# An antibody Fv against a Mesorhizobium KTSC domain

The target is a KTSC domain-containing protein from an unclassified Mesorhizobium.

Target sequence: MPSTAIRNTHYDPSTKILSVWFVPSGARYDYEEVEPETYAAFRAAFSKGQFFNEFVRDRYRFQLVEEGRPRATGF

Starting Fv: VH: QVQLVQSGAEVKKPGASVKVSCKASGYTFTNYLIHWVRQAPGQGLEWVGWIDDDPDLRFYAQKFRGRVTMTRDTSISTAYMELSRLRSDDTAVYYCARQDNRLLDVKIDEVPWGRGTLVTVSS VL: QAVLTQPPSVSGAPGQRVTISCTGSSSNNGRIMFVHWYQQLPGTAPKLLIYENSNRPSGVPDRFSGSKSGTSASLAITGLQAEDEADYYCQSSYIKDTTLVFGGGTQLTVL

Computed backbone of the complex, before any changes:
Amino acid sequence: MPSTAIRNTHYDPSTKILSVWFVPSGARYDYEEVEPETYAAFRAAFSKGQFFNEFVRDRYRFQLVEEGRPRATGF
Amino acid sequence: QVQLVQSGAEVKKPGASVKVSCKASGYTFTNYLIHWVRQAPGQGLEWVGWIDDDPDLRFYAQKFRGRVTMTRDTSISTAYMELSRLRSDDTAVYYCARQDNRLLDVKIDEVPWGRGTLVTVSS
Amino acid sequence: QAVLTQPPSVSGAPGQRVTISCTGSSSNNGRIMFVHWYQQLPGTAPKLLIYENSNRPSGVPDRFSGSKSGTSASLAITGLQAEDEADYYCQSSYIKDTTLVFGGGTQLTVL
């Protein structure tokens, strides 16, 4: 099975938000309430895309941020 | 090719602490994790924890929380594991293993392991 | 508590196929994340044999293969050779309990 291709990630432990940028579009999704332990397992995975598909994508609430990324509410 | 060189064997009394080092040699060009795994004589493998360099994260198995501290000195490519309040059942070979943290999936060639550091805890 | 169960030993003759199972505990919802397999020859550090259920590192022969379900995994070795005599460990973690855990290990004897 093809894995999801991930371009970048960022994790903020104070907010528990895991940000994921996908290839090729660069779309950014913010996943909410991601425990530091889950992020740790993601960092330890050999295939970040396969880990994401199996253990993150459908298990956390998320927001699409980039490609409709809010820069201003009067957009 | 990365090689992991661990510090020499240690003999400790119960209640003491031990600090094991794991130095990477060879060419390094990506972020990495260092895992620590131990093996008591005649027993299986037991994961102790890992340390990541970006972000600066440490994650310890529940059994060792409060007794283990993992640190690193990136300027000399060395990771450390310190285990305190030693007891006889901490006698084991302690291994380090290095995992490169790539975001784009590539085939893995190898995960390097150190040769292990024997820690003997006896009174 | 996370537990991965492996048979303590398996055996086979040269040229045969053997399989080694790795099973998560049903008392912890039984679902496990990616499974990795390590080979440990006597007196040496473990060596990664299979990663993320079924992938082989470069240099590992294709006679080693892995598979996984939601609660268990299997390592298969075909064309068994004398040098395959070793201890084999699975390693994984449970979903939402991301502590890494090894199986108890399986001693493979080549007869």
């Amino acid at each position: 099975m093809p894995s999801t291709a991930i371009r970048n990630t960022h994790y903020d432990p104070s907010t528990k938000i895991l940000s994921v940028w996908f290839v090729p579009s660069g779309a950014r999704y913010d996943y909410e309430e991601v425990e530091p332990e889950t992020y740790a397992a993601f960092r330890a995975a050999f295939s970040k895309g396969q880990f994401f598909n199996e253990f993150v994508r459908d298990r956390y609430r998320f927001q699409l941020v980039e490609e409709g990324r809010p820069r201003a509410t009067g957009f | 090719q990365v090689q992991l060189v661990q510090s020499g064997a240690e003999v400790k009394k119960p209640g003491a602490s031990v600090k094991v080092s794991c130095k990477a040699s060879g060419y390094t060009f990506t972020n990495y994790l260092i895992h620590w795994v131990r093996q008591a004589p005649g027993q299986g493998l037991e994961w102790v924890g890992w340390i990541d360099d970006d972000p600066d994260l440490r994650f310890y198995a529940q059994k060792f929380r409060g007794r283990v501290t993992m640190t690193r000195d990136t300027s000399i490519s060395t990771a450390y594991m310190e285990l305190s309040r030693l007891r006889s059942d901490d006698t084991a070979v302690y291994y380090c293993a290095r995992q490169d943290n790539r975001l784009l999936d590539v085939k893995i060639d190898e995960v390097p392991w150190g040769r292990g550091t024997l820690v003997t805890v006896s009174s | 508590q996370a537990v991965l169960t492996q048979p303590p030993s398996v055996s086979g003759a040269p040229g045969q196929r053997v399989t080694i199972s790795c099973t998560g505990s049903s008392s912890n919802n039984g679902r496990i994340m990616f499974v990795h397999w390590y080979q440990q020859l006597p007196g040496t550090a473990p060596k990664l044999l299979i990663y993320e259920n079924s992938n082989r590192p470069s240099g590992v022969p294709d006679r080693f293969s892995g598979s996984k379900s939601g609660t268990s995994a299997s390592l298969a070795i075909t064309g068994l050779q004398a040098e395959d005599e070793a201890d084999y460990y699975c390693q994984s973690s449970y979903i939402k309990d991301t502590t890494l855990v090894f199986g108890g290990g399986t001693q493979l004897t080549v007869l």

The site centers on two helical stretches, roughly P36 to A44 and K48 to F55, and the loop between them, which carries F46 and S47. Binder residues are marked HC (heavy chain) or LC (light chain), and unmarked residues are the target's. Numbering is sequential along each chain and follows no antibody scheme.

Nothing here is measured: all structures and outcomes are computed predictions. Each round starts from the best design so far, and only an improvement is carried forward.

## Round 1: LC 33

The substitution is M to L at LC position 33, where methionine rests against F51 and F55. Predicted binding is about unchanged, so the starting design stands. Leucine reaches both rings, suggesting that either hydrophobic side chain serves. Elsewhere, LC K96 gains a salt bridge to E35, while LC T98 loses hold of E37.

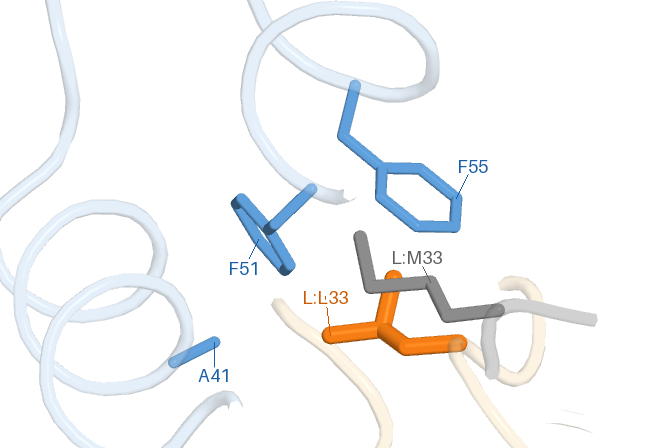
M to L at LC position 33, with the old side chain gray, the new one orange, and target residues A41, F51 and F55 blue. Here and below, any dashes link polar atoms that lie close in one sampled model; the text follows the consensus of the predictions, so the two can differ.

## Round 2: HC 99 and LC 33

Q to K at HC position 99 joins M to L at LC position 33, beside F51 and F55. The glutamine hydrogen-bonds to the A44 backbone and lies against A44 and F46. This variant is a poorer predicted binder. Its placement on the target is uncertain, so contacts cannot explain the loss.

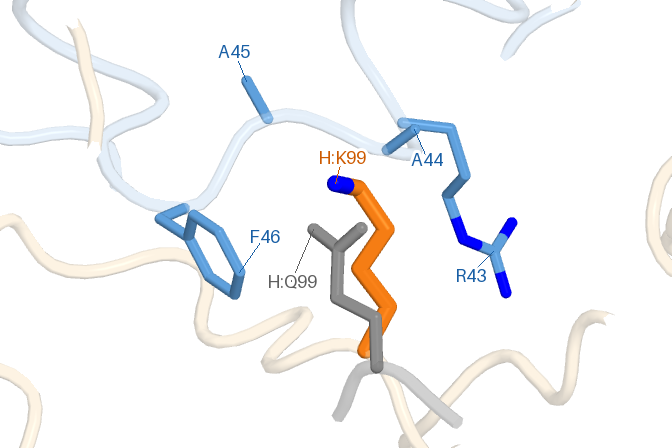
Q to K at HC position 99, near R43, A44 and F46.

## Round 3: HC 59 and HC 105

F to N at HC position 59 removes a ring lying on E37 and A40. D to H at HC position 105 replaces a carboxylate that hydrogen-bonds to S47 and the K48 backbone. The result is a far poorer predicted binder, with no reliable model of the complex. Lost packing, lost hydrogen bonds or both could be responsible.

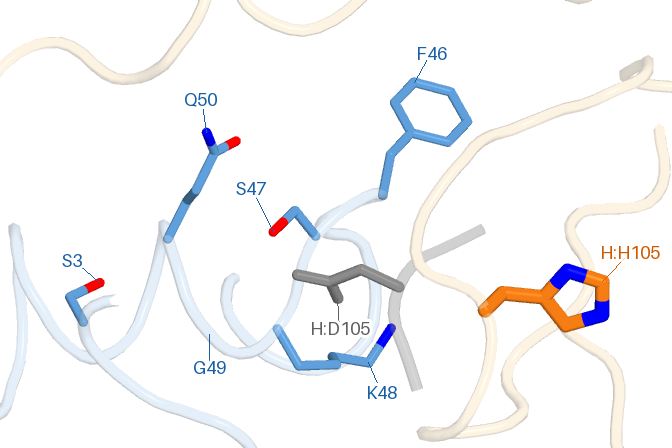
D to H at HC position 105, near S3, S47 and K48.

## Round 4: HC 99 and LC 30

Q to K at HC position 99, beside A44 and F46, now accompanies G to V at LC position 30, which has no lasting target contact. The variant is a comparable predicted binder. Lysine keeps the packing but loses the hydrogen bond and approaches the positive K48, while valine stays off the target. New contacts of HC P55 with P13 and HC F59 with P36 may compensate.

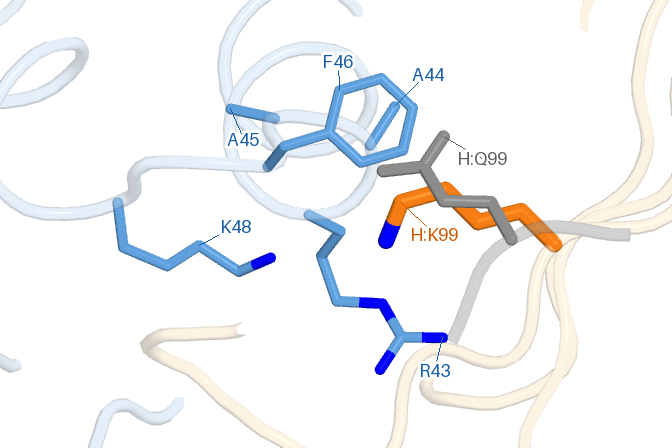
Q to K at HC position 99, with A44, F46 and K48.

## Round 5: HC 35 and LC 52

H to F at HC position 35 is paired with E to Y at LC position 52. The histidine only grazes A44, whereas the glutamate sits against F46 and S47 and hydrogen-bonds to their backbone. The pair makes a poorer predicted binder that cannot be placed with confidence. Losing those bonds is a plausible cause, though the substitutions are not separated here.

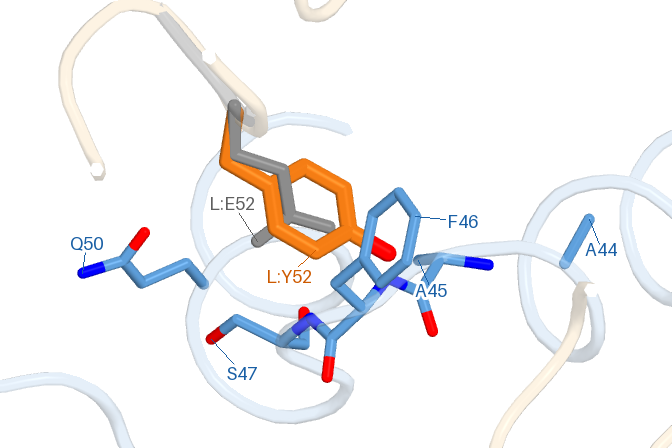
E to Y at LC position 52, overlaid on the earlier design's pose near F46 and S47.

## Round 6: LC 34

F to L at LC position 34 replaces a ring nestled among Q50, F51, E54 and F55. The leucine variant is a poorer predicted binder, and its geometry is unresolved. A smaller, branched side chain probably cannot cover this patch as a flat ring does.

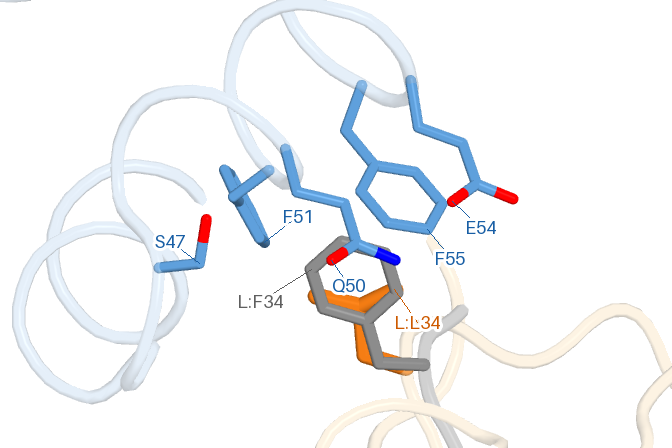
F to L at LC position 34, with Q50, F51, E54 and F55.

## Round 7: LC 31 and LC 32

R to G at LC position 31 comes with I to L at LC position 32. The arginine lies near the target's R59, and the isoleucine makes no consistent contact. Together they give a better predicted binder, and both are carried forward.

Glycine stays clear of the target and leucine brushes F55. HC L103 gains contact with K48, while LC T98 loses its hydrogen bond to E37. Relief of repulsion between the arginines is a likely reason, although neither substitution is tested alone.

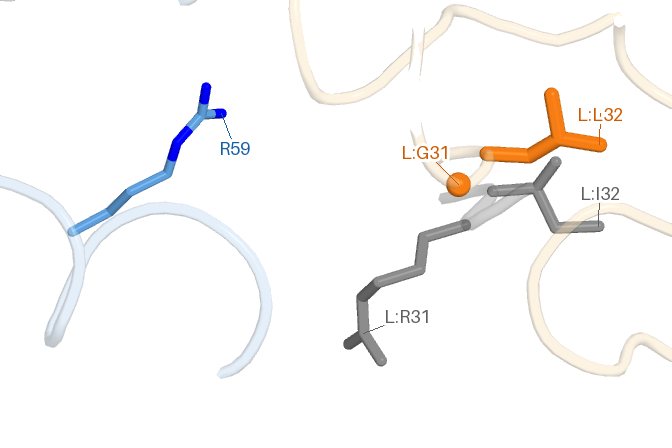
R to G at LC position 31 and I to L at LC position 32, with R59.

## Round 8: LC 34

F to L at LC position 34 is applied to the updated design, where the ring still meets Q50, F51, E54 and F55. This time the variant is a far poorer predicted binder, again without a dependable structure. A loss in both backgrounds strengthens the case for aromatic packing.

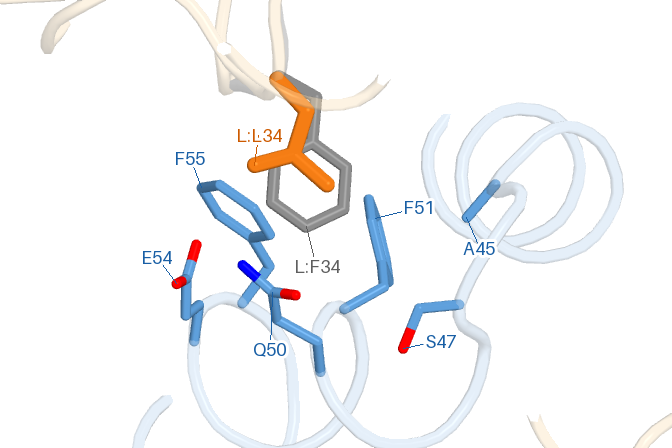
F to L at LC position 34, near Q50, F51, E54 and F55.

## Round 9: HC 57 and LC 95

L to V at HC position 57 shortens a side chain touching Y39, and I to V at LC position 95 shortens one touching F55 and R59. The design is neither a better nor a poorer predicted binder. HC V57 lets go of Y39, LC V95 keeps only F55, and LC T98 leaves T38, so the lost contacts appear dispensable.

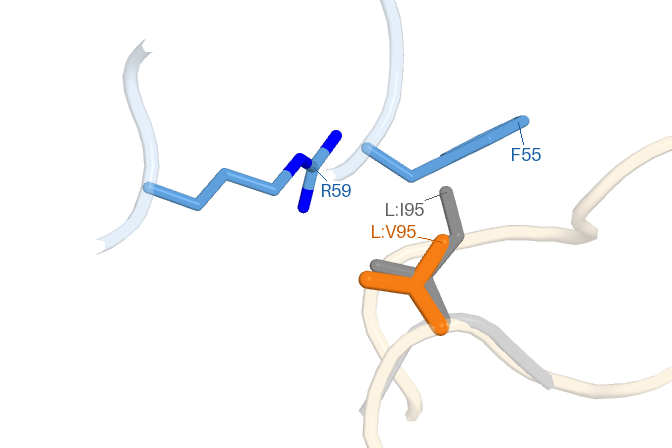
I to V at LC position 95, with F55 and R59.

## Round 10: HC 105 and LC 34

D to Y at HC position 105 alters a residue that touches S47 and bonds to the K48 backbone. F to M at LC position 34 replaces the ring facing Q50, F51, E54 and F55. A poorer predicted binder results. Tyrosine keeps S47 without the hydrogen bond, and methionine reaches only Q50 and F55. The earlier leucine variants suggest that the missing ring contributes.

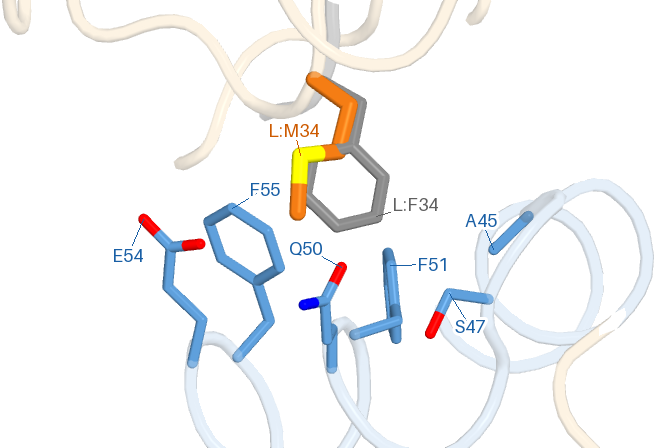
F to M at LC position 34, with Q50, F51, E54 and F55.

## Round 11: HC 52

D to Q at HC position 52 neutralizes the partner of R43 in a salt bridge. As a predicted binder, the variant is level with the best design so far. Glutamine only skims R43. The bridge may add little overall, as often happens when water competes for the charges.

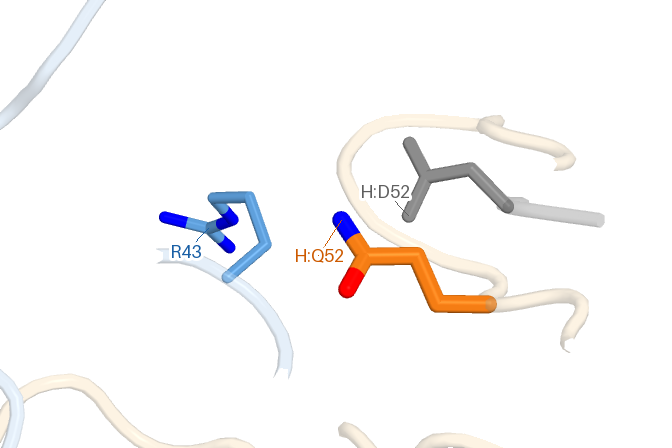
D to Q at HC position 52, beside R43.

## Round 12: LC 34 and LC 52

F to M at LC position 34 is combined with E to L at LC position 52. The ring covers Q50, F51, E54 and F55, and the glutamate bonds to the backbone of F46 and S47. This is a far poorer predicted binder, with no trustworthy placement. Removing both ring and carboxylate probably weakens neighboring anchors at once.

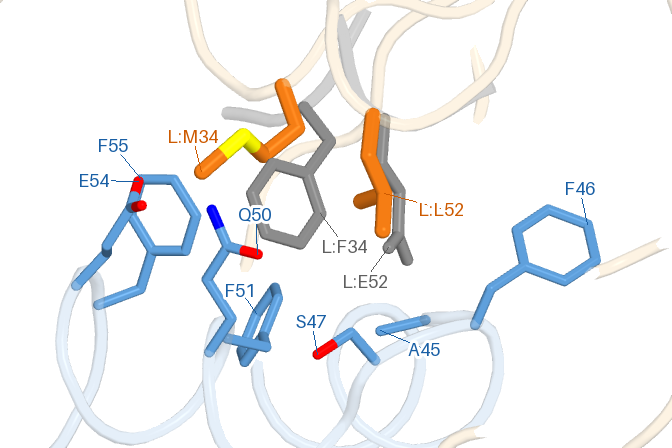
F to M at LC position 34 and E to L at LC position 52, overlaid on the earlier design's pose near F46, S47, F51 and F55.

## Round 13: LC 52

E to Y at LC position 52, facing F46 and S47, is now made alone. It yields a far poorer predicted binder whose contacts cannot be assigned reliably. Tyrosine presumably fails to reproduce the carboxylate's hydrogen bonds to the loop backbone.

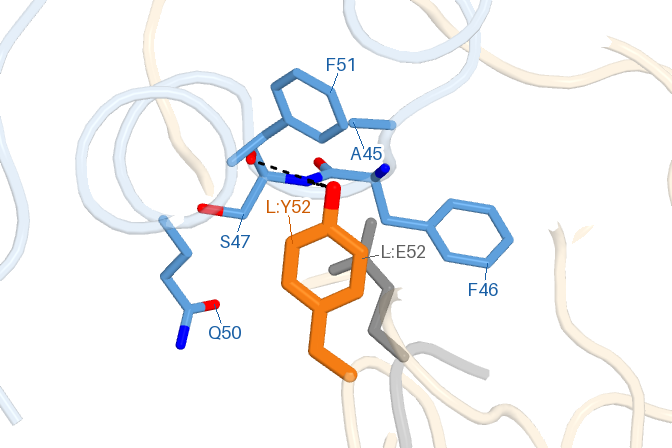
E to Y at LC position 52, near F46, S47 and Q50.

## Round 14: HC 108 and LC 100

I to V at HC position 108 trims a side chain touching F46, while L to Y at LC position 100 enlarges one with no regular target contact. The combination is a better predicted binder and becomes the best design so far.

Valine still meets F46, tyrosine lightly touches A40, A41 and A44, and LC T98 loses contact with T38. The ring may fill space above the small alanines, but these slight contacts do not establish which substitution helps.

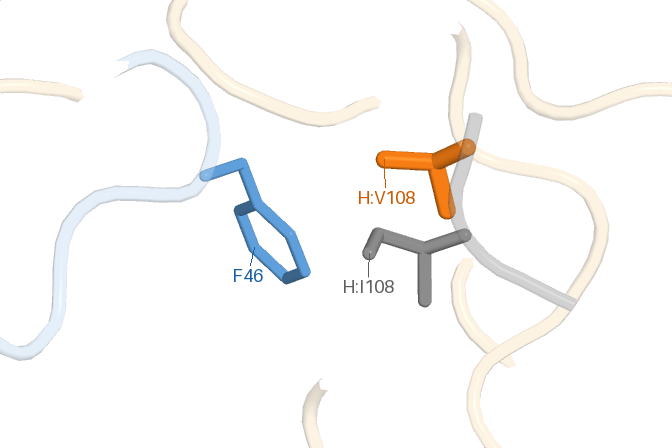
I to V at HC position 108, beside F46.

## Round 15: HC 50 and HC 105

W to R at HC position 50 replaces a ring lying over A40 and A44. D to Y at HC position 105 replaces an aspartate now bonded to S3, S47 and the backbone of K48 and G49. The outcome is a roughly equal predicted binder.

Arginine hydrogen-bonds to the A40 backbone but sits near the positive R43, and tyrosine merely grazes F46 and S47. HC L57 and HC F59 lose Y39 and E37, respectively, while LC N55 gains a hydrogen bond to Q50. The contacts do not readily explain this tolerance.

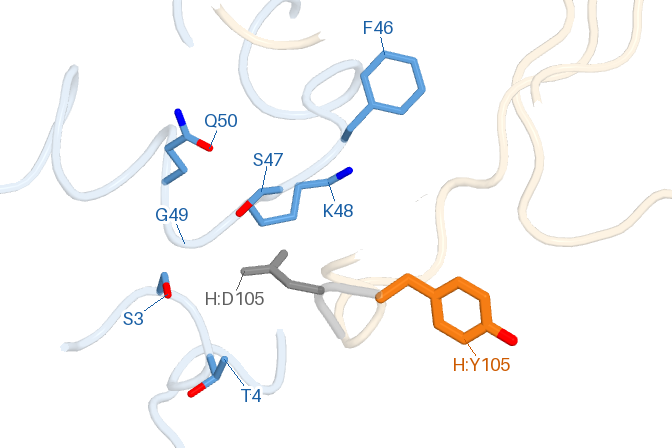
D to Y at HC position 105, with S3, F46, S47, K48 and G49.

## Round 16: LC 52

E to W at LC position 52 again replaces the glutamate bonded to the F46 and S47 backbone. Tryptophan makes a poorer predicted binder. It spreads across A45, S47, Q50, F51 and F55 without those bonds, while LC F34 loses Q50 and F55, and HC F59 loses E37. Broader contact apparently cannot replace a specific polar fit.

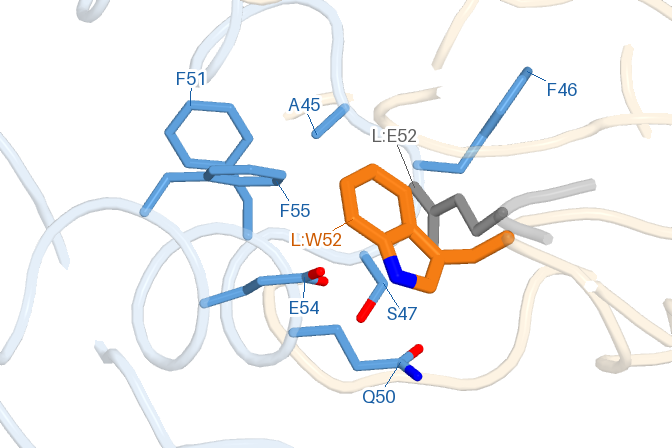
E to W at LC position 52, with A45, S47, Q50, F51 and F55.

## Round 17: LC 99

T to L at LC position 99 changes a residue with no stable target contact. The variant is a better predicted binder, and the substitution is kept. Leucine settles against E37, and LC K96 now touches E35 and Y60. The longer side chain probably covers the nonpolar stem of E37 and may help seat its own loop.

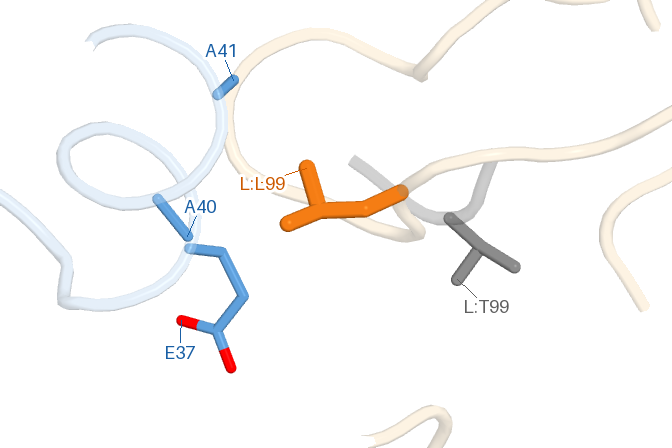
T to L at LC position 99, near E37, A40 and A41.

## The best design and what the target wants

The round 17 design is the best overall and a far better predicted binder than the start. It carries LC G31, LC L32, LC L99, LC Y100 and HC V108.

Final Fv: VH: QVQLVQSGAEVKKPGASVKVSCKASGYTFTNYLIHWVRQAPGQGLEWVGWIDDDPDLRFYAQKFRGRVTMTRDTSISTAYMELSRLRSDDTAVYYCARQDNRLLDVKVDEVPWGRGTLVTVSS VL: QAVLTQPPSVSGAPGQRVTISCTGSSSNNGGLMFVHWYQQLPGTAPKLLIYENSNRPSGVPDRFSGSKSGTSASLAITGLQAEDEADYYCQSSYIKDTLYVFGGGTQLTVL

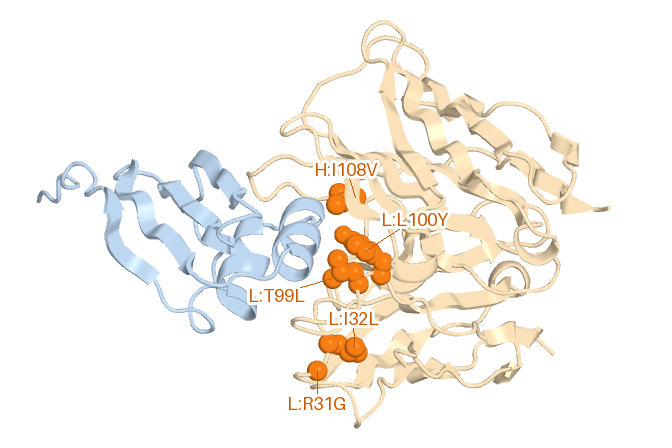
The final complex, with the target pale blue, the binder pale orange, and side chains that differ from the start as orange spheres.

The predictions most clearly favor an aromatic ring at LC 34, against F51 and F55, and a carboxylate at LC 52, bonded to the backbone of F46 and S47. Every variant lacking LC F34 or LC E52 is a poorer predicted binder. In the model, F46 is also surrounded by HC Q99, HC V108, HC V111, LC H36, LC L48 and LC Y51, although most of this pocket is untested.

Around that core, the predictions favor leucine at LC 99 against E37. They also favor LC G31 with LC L32, and HC V108 with LC Y100, each supported only as a pair. The salt bridge to R43 and the packing on Y39 appear less important, and the evidence at HC 99 and HC 105 is mixed.

The computed results argue against aliphatic replacements at LC 34, bulky or nonpolar ones at LC 52, and probably a positive charge at LC 31, near R59.